A lone cysteine, set in a loop near two helices, marks the site considered here on YhcF, a GntR-family DNA-binding transcriptional regulator from Bacillales. The binder is a helical miniprotein of 74 residues. All structures and binding effects described are computed, and only experiments could confirm them.

Target sequence: MGIDFKPDKPIYQQIMDLISSEIIRGKRCPGDRLTSVRDYAVEIGVNANTIQRVYQELERIGIVESRRGQGTFITENHNRLHQLREEMKQQYIQSFVSDMQSLGFSLREMIEGIHQYTKKGDDDDQA

Starting binder: MKKLTKKEFYAAQNRFFKEMRRVAKKYGIDEEKYKELARPFHQKFAKAIQNEEYTQEFVDEMHKEFLEKIKEAA

The two are predicted to dock like this:
Amino acid sequence: MGIDFKPDKPIYQQIMDLISSEIIRGKRCPGDRLTSVRDYAVEIGVNANTIQRVYQELERIGIVESRRGQGTFITENHNRLHQLREEMKQQYIQSFVSDMQSLGFSLREMIEGIHQYTKKGDDDDQA
Amino acid sequence: MKKLTKKEFYAAQNRFFKEMRRVAKKYGIDEEKYKELARPFHQKFAKAIQNEEYTQEFVDEMHKEFLEKIKEAA
């Protein structure tokens, strides 16, 4: 229902990440119409100006397109959506690395830990 | 079964939708109807990417299926 926003990231960025994740996972398709600013603001539990900022920024980076009098639509530019997927992956890797370095772990320790994690995951579940 | 690289699969997807939109227009299918017909194919490609199922056989099947849907709708 509502979203549990984390305090270390701007709310509009978290909403952008949510929408982007839904696109990448196929819950939202190229050409889909987004919920109106007002209705989505109610659904998320935030100020409409926040959703307006989210939609404007998504349009600026080429993920959505406004159509006069019809609303906002997910781009059909497949290359851009492929780039979005890669950008989100890189963004989350950077955040993970930054957090781990703040805790005093080296890049080498992170890489080794990830290798060990993938071996454990392969043994338990393959889906 | 022939595996494609991730880059090759993305290129095939881009070409697929570009070609199918052109074909749909040639059959007289308007943009709103095209979007309706295309939705399940967008979803199938998204799932294939999530599952890393980058195969030529998948792309070929999508071409066959979408052409059939376009002809049925025409």

Each round mutates the template, meaning the best binder so far. The first template is the starting design, which cannot be placed reliably on the target.

## Round 1

Gln13Val + Phe17His + Ala46Leu alters two positions in helix 1 and one in helix 2, none with defined contacts. Predicted affinity is essentially unchanged, and the template stays. The variant's placement is also uncertain, so contacts offer no explanation.

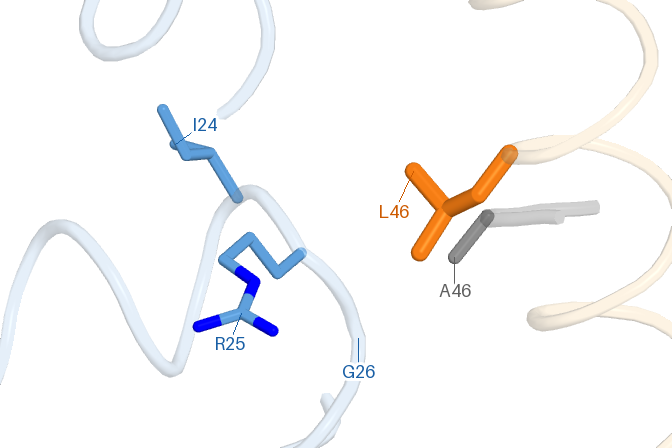
Ala46Leu near target Ile24, Arg25 and Gly26, with the old side chain gray, the new one orange and target residues blue. Each close-up shows one of several predicted models, with close polar atoms joined by dashes; the description keeps to bonds found in a majority of the models.

## Round 2

Glu31Ile replaces a helix 2 acid that has no assignable partner. The modelled interface is about as good as before, and the mutation is not kept. The isoleucine finds no lasting contact with the target.

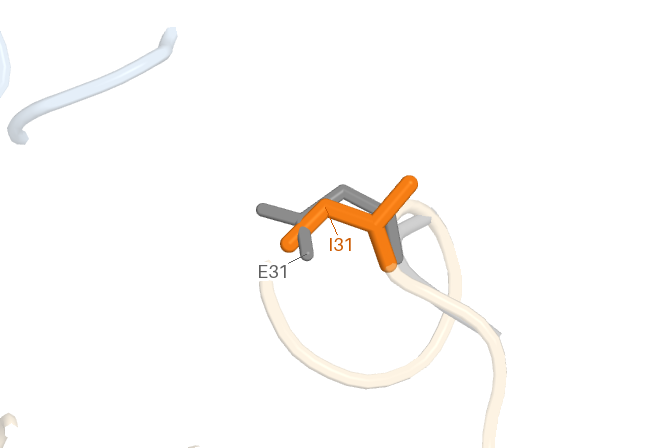
Glu31Ile, with the old binder laid onto the new pose and no target residue near enough to draw.

## Round 3

Asn14His changes a helix 1 amide whose contacts are likewise undefined. Predicted affinity stays level, leaving the template in place. The binder still lacks a dependable orientation.

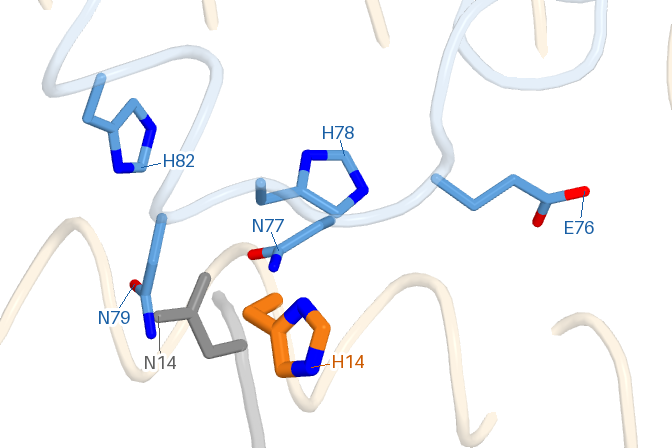
Asn14His near target His78, Asn79 and His82.

## Round 4

Gln13Asp + His42Tyr changes helices 1 and 2 at positions without established partners. The modelled interface improves, and the pair enters the template. Asp13 hydrogen-bonds to target His78 and rests against target His82, while Tyr42 lies against target Cys29, Pro30 and His78. The larger ring may anchor the binder by bridging loop and helix, although neither mutation is tested alone.

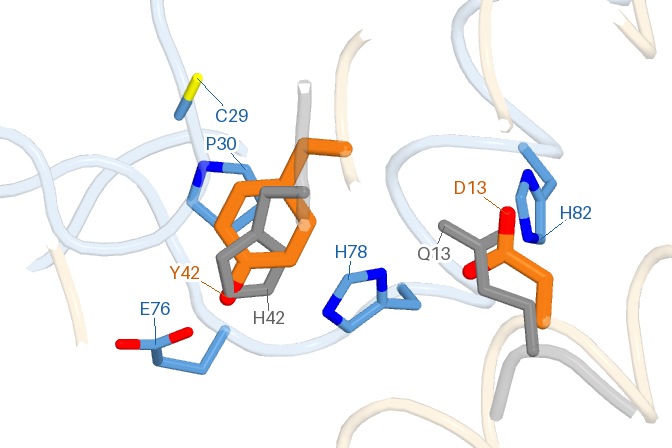
Gln13Asp + His42Tyr with target Cys29, Pro30, His78 and His82.

## Round 5

Arg39Leu replaces a helix 2 arginine that lies against target Cys29 and forms a salt bridge with target Asp32. Predicted affinity is much lower, and the variant is discarded. It has no reliable placement, plausibly because leucine cannot pair with the aspartate.

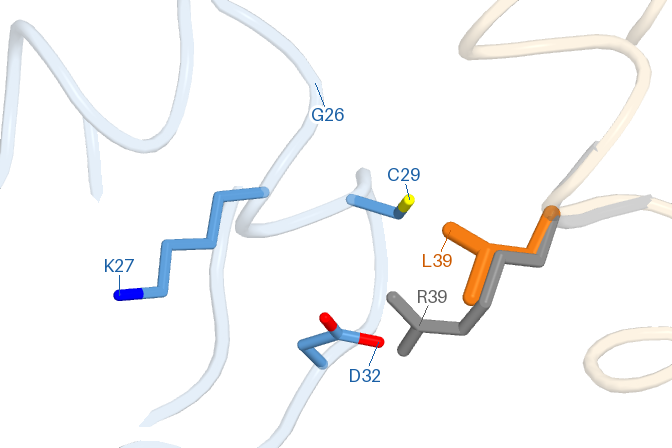
Arg39Leu laid onto the earlier pose, near target Cys29 and Asp32.

## Round 6

Gln50Glu puts a charge on a helix 2 residue that only grazes target Arg85. The variant is predicted to bind more tightly and becomes the template. Glu50 lightly touches target Arg25 and Arg85, suggesting electrostatic attraction. Elsewhere, binder Tyr42 gains contact with target Leu81, while binder Lys35 loses a hydrogen bond to the target's Gly31 backbone.

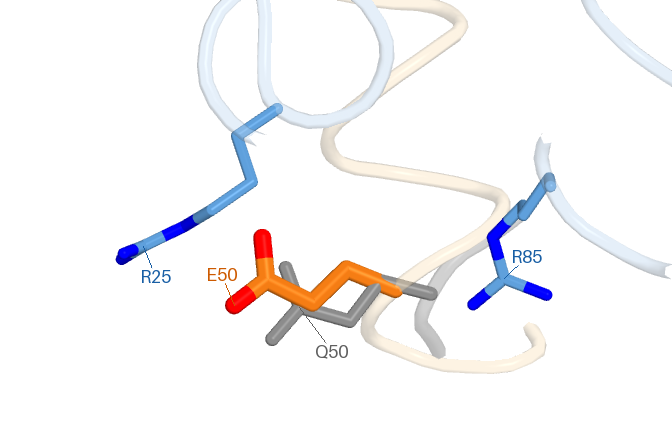
Gln50Glu with target Arg25 and Arg85.

## Round 7

In helix 2, Gln43Met replaces an amide that hydrogen-bonds to the target's Gly26 backbone and fits against target Gly26 and Cys29. The modelled interface deteriorates sharply, so glutamine stays. The binder's position becomes uncertain, perhaps because methionine cannot supply that hydrogen bond.

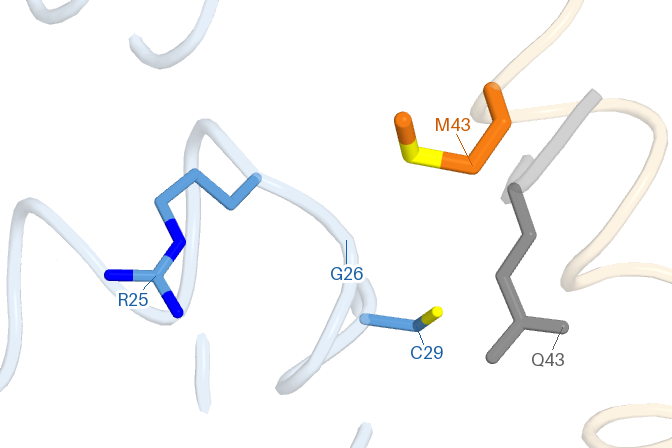
Gln43Met near target Arg25, Gly26 and Cys29.

## Round 8

Tyr42Phe removes the hydroxyl from a residue that hydrogen-bonds to the target's Ile23 backbone and contacts target Gly26, Cys29, Pro30, His78 and Leu81. Predicted affinity is lower, and tyrosine is retained. Phenylalanine preserves most of the packing but loses target Ile23 and Leu81, so the hydroxyl probably helps seat the ring. Binder Tyr10 also loses its hydrogen bond to target Arg85.

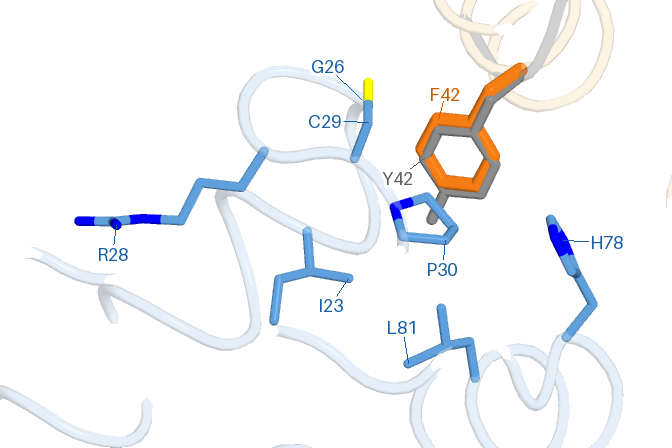
Tyr42Phe with target Ile23, Cys29, Pro30, His78 and Leu81.

## Round 9

Ile49Ser shrinks a helix 2 side chain that leans on target Arg85. This variant is predicted to bind far more weakly and is dropped. Ser49 makes a backbone hydrogen bond to that arginine, while binder Tyr42 loses target Leu81. The polar contact apparently cannot replace isoleucine's nonpolar bulk.

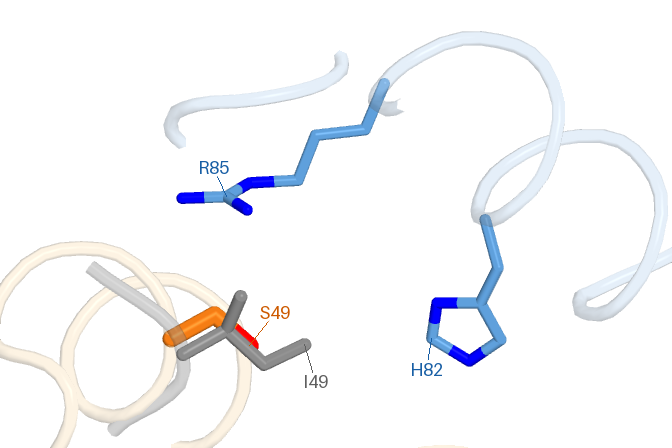
Ile49Ser with target His82 and Arg85.

## Round 10

Asp13Glu + Lys69Glu lengthens the acid touching target His82 and reverses a helix 3 charge that has no steady partner. The modelled interface deteriorates greatly, and neither mutation is kept. Glu13 hydrogen-bonds to target His82, and binder Asn14 and Lys35 gain contacts, but binder Tyr10 and Tyr42 lose their hydrogen bonds to target Arg85 and Ile23, respectively. Those losses may outweigh the gains, though the two mutations' effects cannot be separated here.

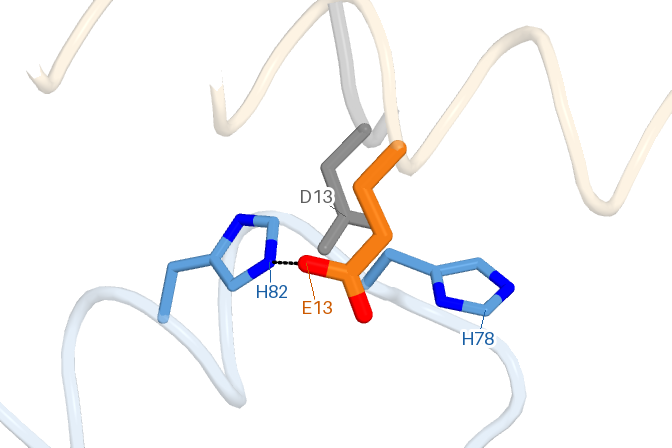
Asp13Glu with target His78 and His82.

## Round 11

Lys6His + Phe17Leu changes two helix 1 residues. Lys6 forms a salt bridge with target Glu86, close to the like charges of target Arg85 and Lys89, and Phe17 rests on target His78. Predicted affinity is far lower, and the template stands. No dependable pose remains, which could reflect loss of the charge pair, the aromatic contact or both.

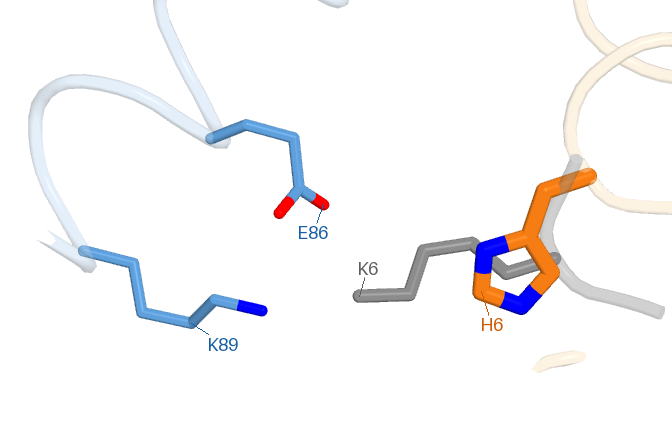
Lys6His near target Glu86 and Lys89.

## Round 12

Tyr10Gln removes a helix 1 ring that lies against target His82 and Glu86 and hydrogen-bonds to target Arg85 and Glu86. The variant is predicted to bind much more weakly and is set aside. Gln10 keeps only the histidine contact, and binder Tyr42 and Gln43 lose some packing. Glutamine likely lacks the reach and flat surface that suit this patch.

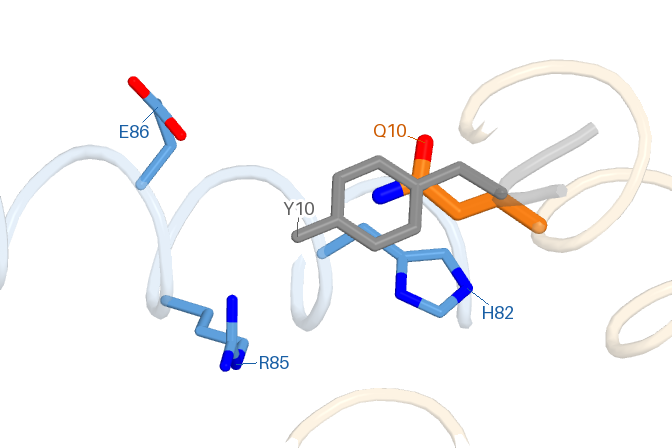
Tyr10Gln with target His82, Arg85 and Glu86.

## Round 13

Gln43Arg places a longer, charged side chain where glutamine meets target Gly26 and Cys29. Predicted affinity is lower, so the template is unchanged. Arg43 keeps the backbone hydrogen bond but loses the cysteine, and binder Tyr10 and Tyr42 lose hydrogen bonds. Taken with the methionine result, this suggests that both hydrogen bonding and fit matter here.

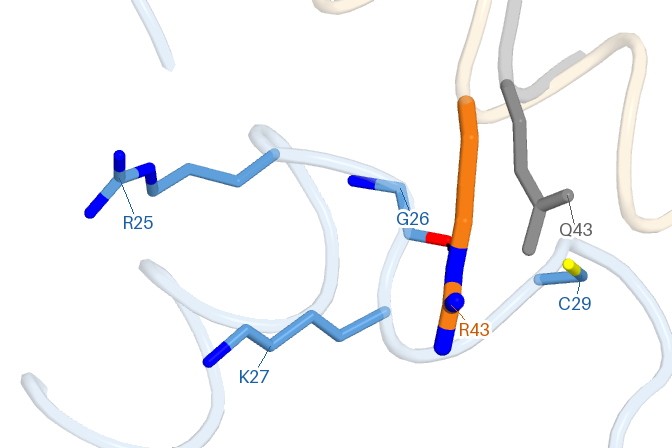
Gln43Arg with target Arg25, Gly26, Lys27 and Cys29.

## Round 14

Glu31His replaces a helix 2 acid that makes no consistent target contact. The modelled interface improves greatly, and the mutation is carried forward. His31 hydrogen-bonds to target Glu76, and binder Lys35 regains its bond to the target's Gly31 backbone. A donor probably suits this acidic neighbour better than another acid does. Isoleucine offered no donor, though it was tried on an earlier, poorly placed template.

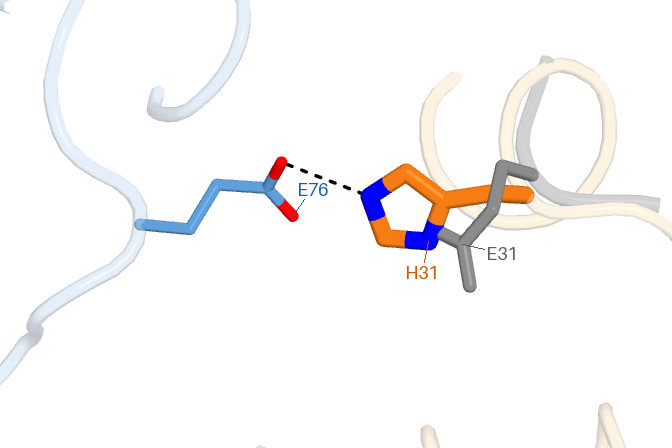
Glu31His with target Glu76.

## Round 15

Arg39Tyr substitutes an aromatic ring for the arginine contacting target Cys29 and Asp32. Predicted affinity is much lower, and arginine remains. As with leucine, the binder loses its defined placement, supporting the inference that the salt bridge matters more than bulk.

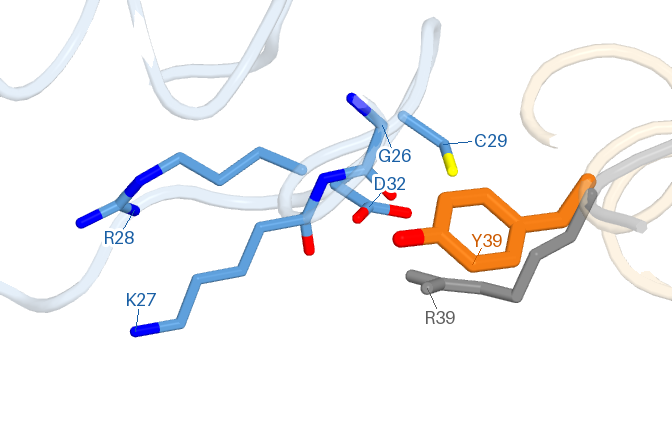
Arg39Tyr laid onto the earlier pose, near target Cys29 and Asp32.

## Round 16

Asn14Val + Phe66Leu changes the amide touching target Asn79 and a helix 3 residue with no stable target contact. The modelled interface deteriorates severely, and both are rejected. The variant cannot be positioned with confidence. Valine may suit the polar surface poorly, or leucine may disturb the binder's own packing, but neither cause is isolated.

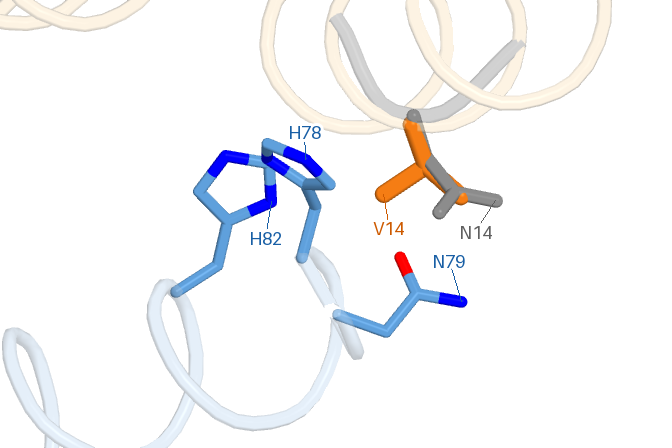
Asn14Val laid onto the earlier pose, near target His78, Asn79 and His82.

## Round 17

Tyr10Lys puts a flexible cation in place of the ring engaging target His82, Arg85 and Glu86. The variant is predicted to bind far more weakly, so tyrosine stays. No clear pose emerges. Like glutamine, lysine presumably cannot reproduce tyrosine's combination of packing and hydrogen bonding.

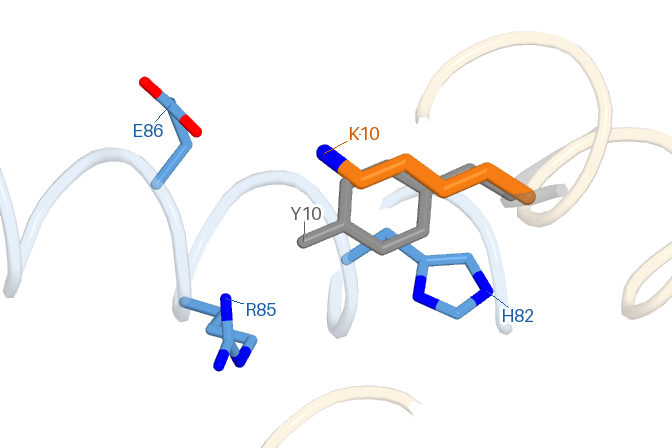
Tyr10Lys near target His82, Arg85 and Glu86.

## Round 18

Lys18Glu + Arg21Lys + Tyr54Phe alters two helix 1 positions and a loop residue. Only Arg21 has a steady partner, forming a salt bridge with target Glu76. Predicted affinity is higher, and all three join the template. Lys21 keeps the bridge, while Glu18 and Phe54 make no lasting target contact, so the contacts do not explain the gain.

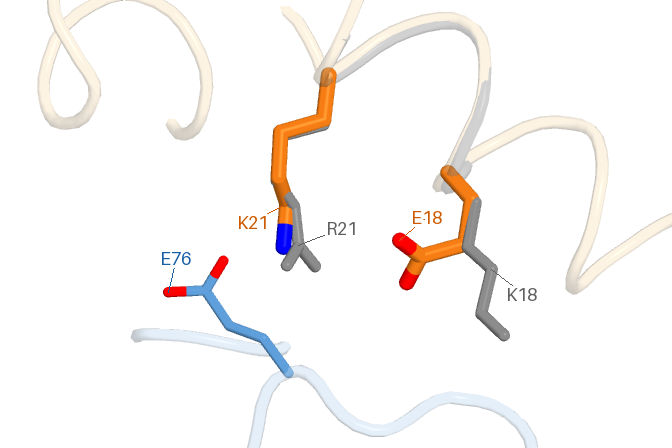
Lys18Glu + Arg21Lys with target Glu76.

## Round 19

Asp13Glu, now alone, extends an acid that both touches and hydrogen-bonds to target His82. The modelled interface deteriorates sharply, and aspartate is retained. Glu13 makes the same contacts, leaving the cause unclear, although both variants carrying it are consistent with a preference for the shorter side chain.

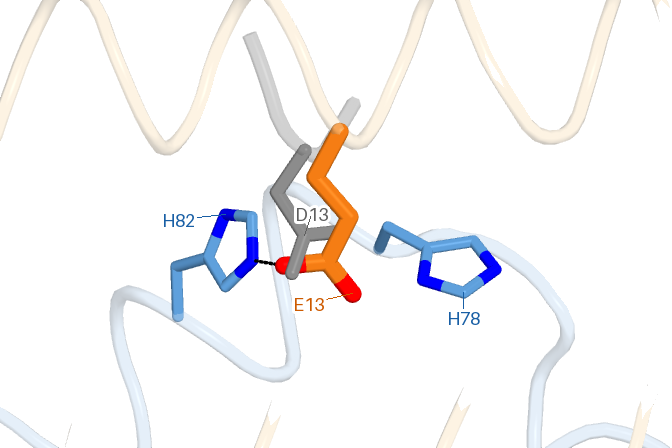
Asp13Glu beside target His78 and His82.

## The resulting design

The best design is the template from round 18, carrying Gln13Asp + Lys18Glu + Arg21Lys + Glu31His + His42Tyr + Gln50Glu + Tyr54Phe. It is predicted to bind far more tightly than the starting binder, and its interface is modelled with confidence.

Final binder: MKKLTKKEFYAADNRFFEEMKRVAKKYGIDHEKYKELARPFYQKFAKAIENEEFTQEFVDEMHKEFLEKIKEAA

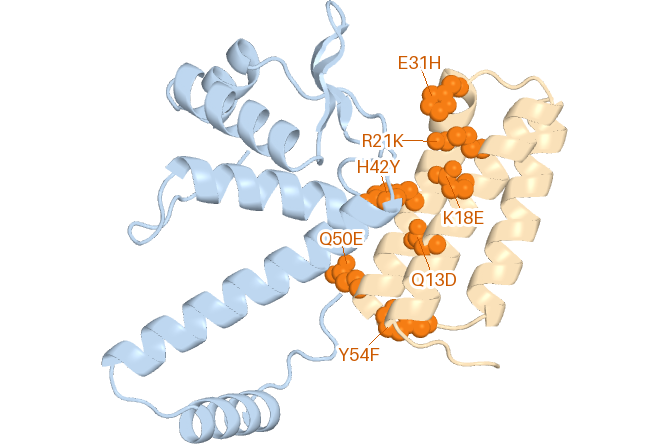
The final complex, with the target pale blue, the binder pale orange and side chains that differ from the start as orange spheres.

## What the predictions favor

Along the target's cysteine loop, the predictions favor a binder helix 2 that combines packing with specific polar contacts. Arg39 pairs with target Asp32, Gln43 hydrogen-bonds to the target's Gly26 backbone, and Tyr42 spans target Cys29, Pro30 and His78 while bonding to the target's Ile23 backbone. On the same helix, they favor a hydrogen-bonding His31 facing target Glu76, a nonpolar Ile49 against target Arg85, and an acidic Glu50, which forms a salt bridge with target Arg25 in the final model.

On binder helix 1, the predictions favor Tyr10 against target His82, Arg85 and Glu86, and the short acid Asp13 beside target His82. Binder Lys6, Asn14, Phe17 and Lys21 add charge pairs and packing, though their individual contributions are unresolved.

The models argue against removing the binder's charge at position 39, the ring at 10, the hydroxyl at 42 or the bulk at 49, and against replacing Gln43. Even the conservative lengthening of Asp13 to glutamate brings a large loss in predicted affinity.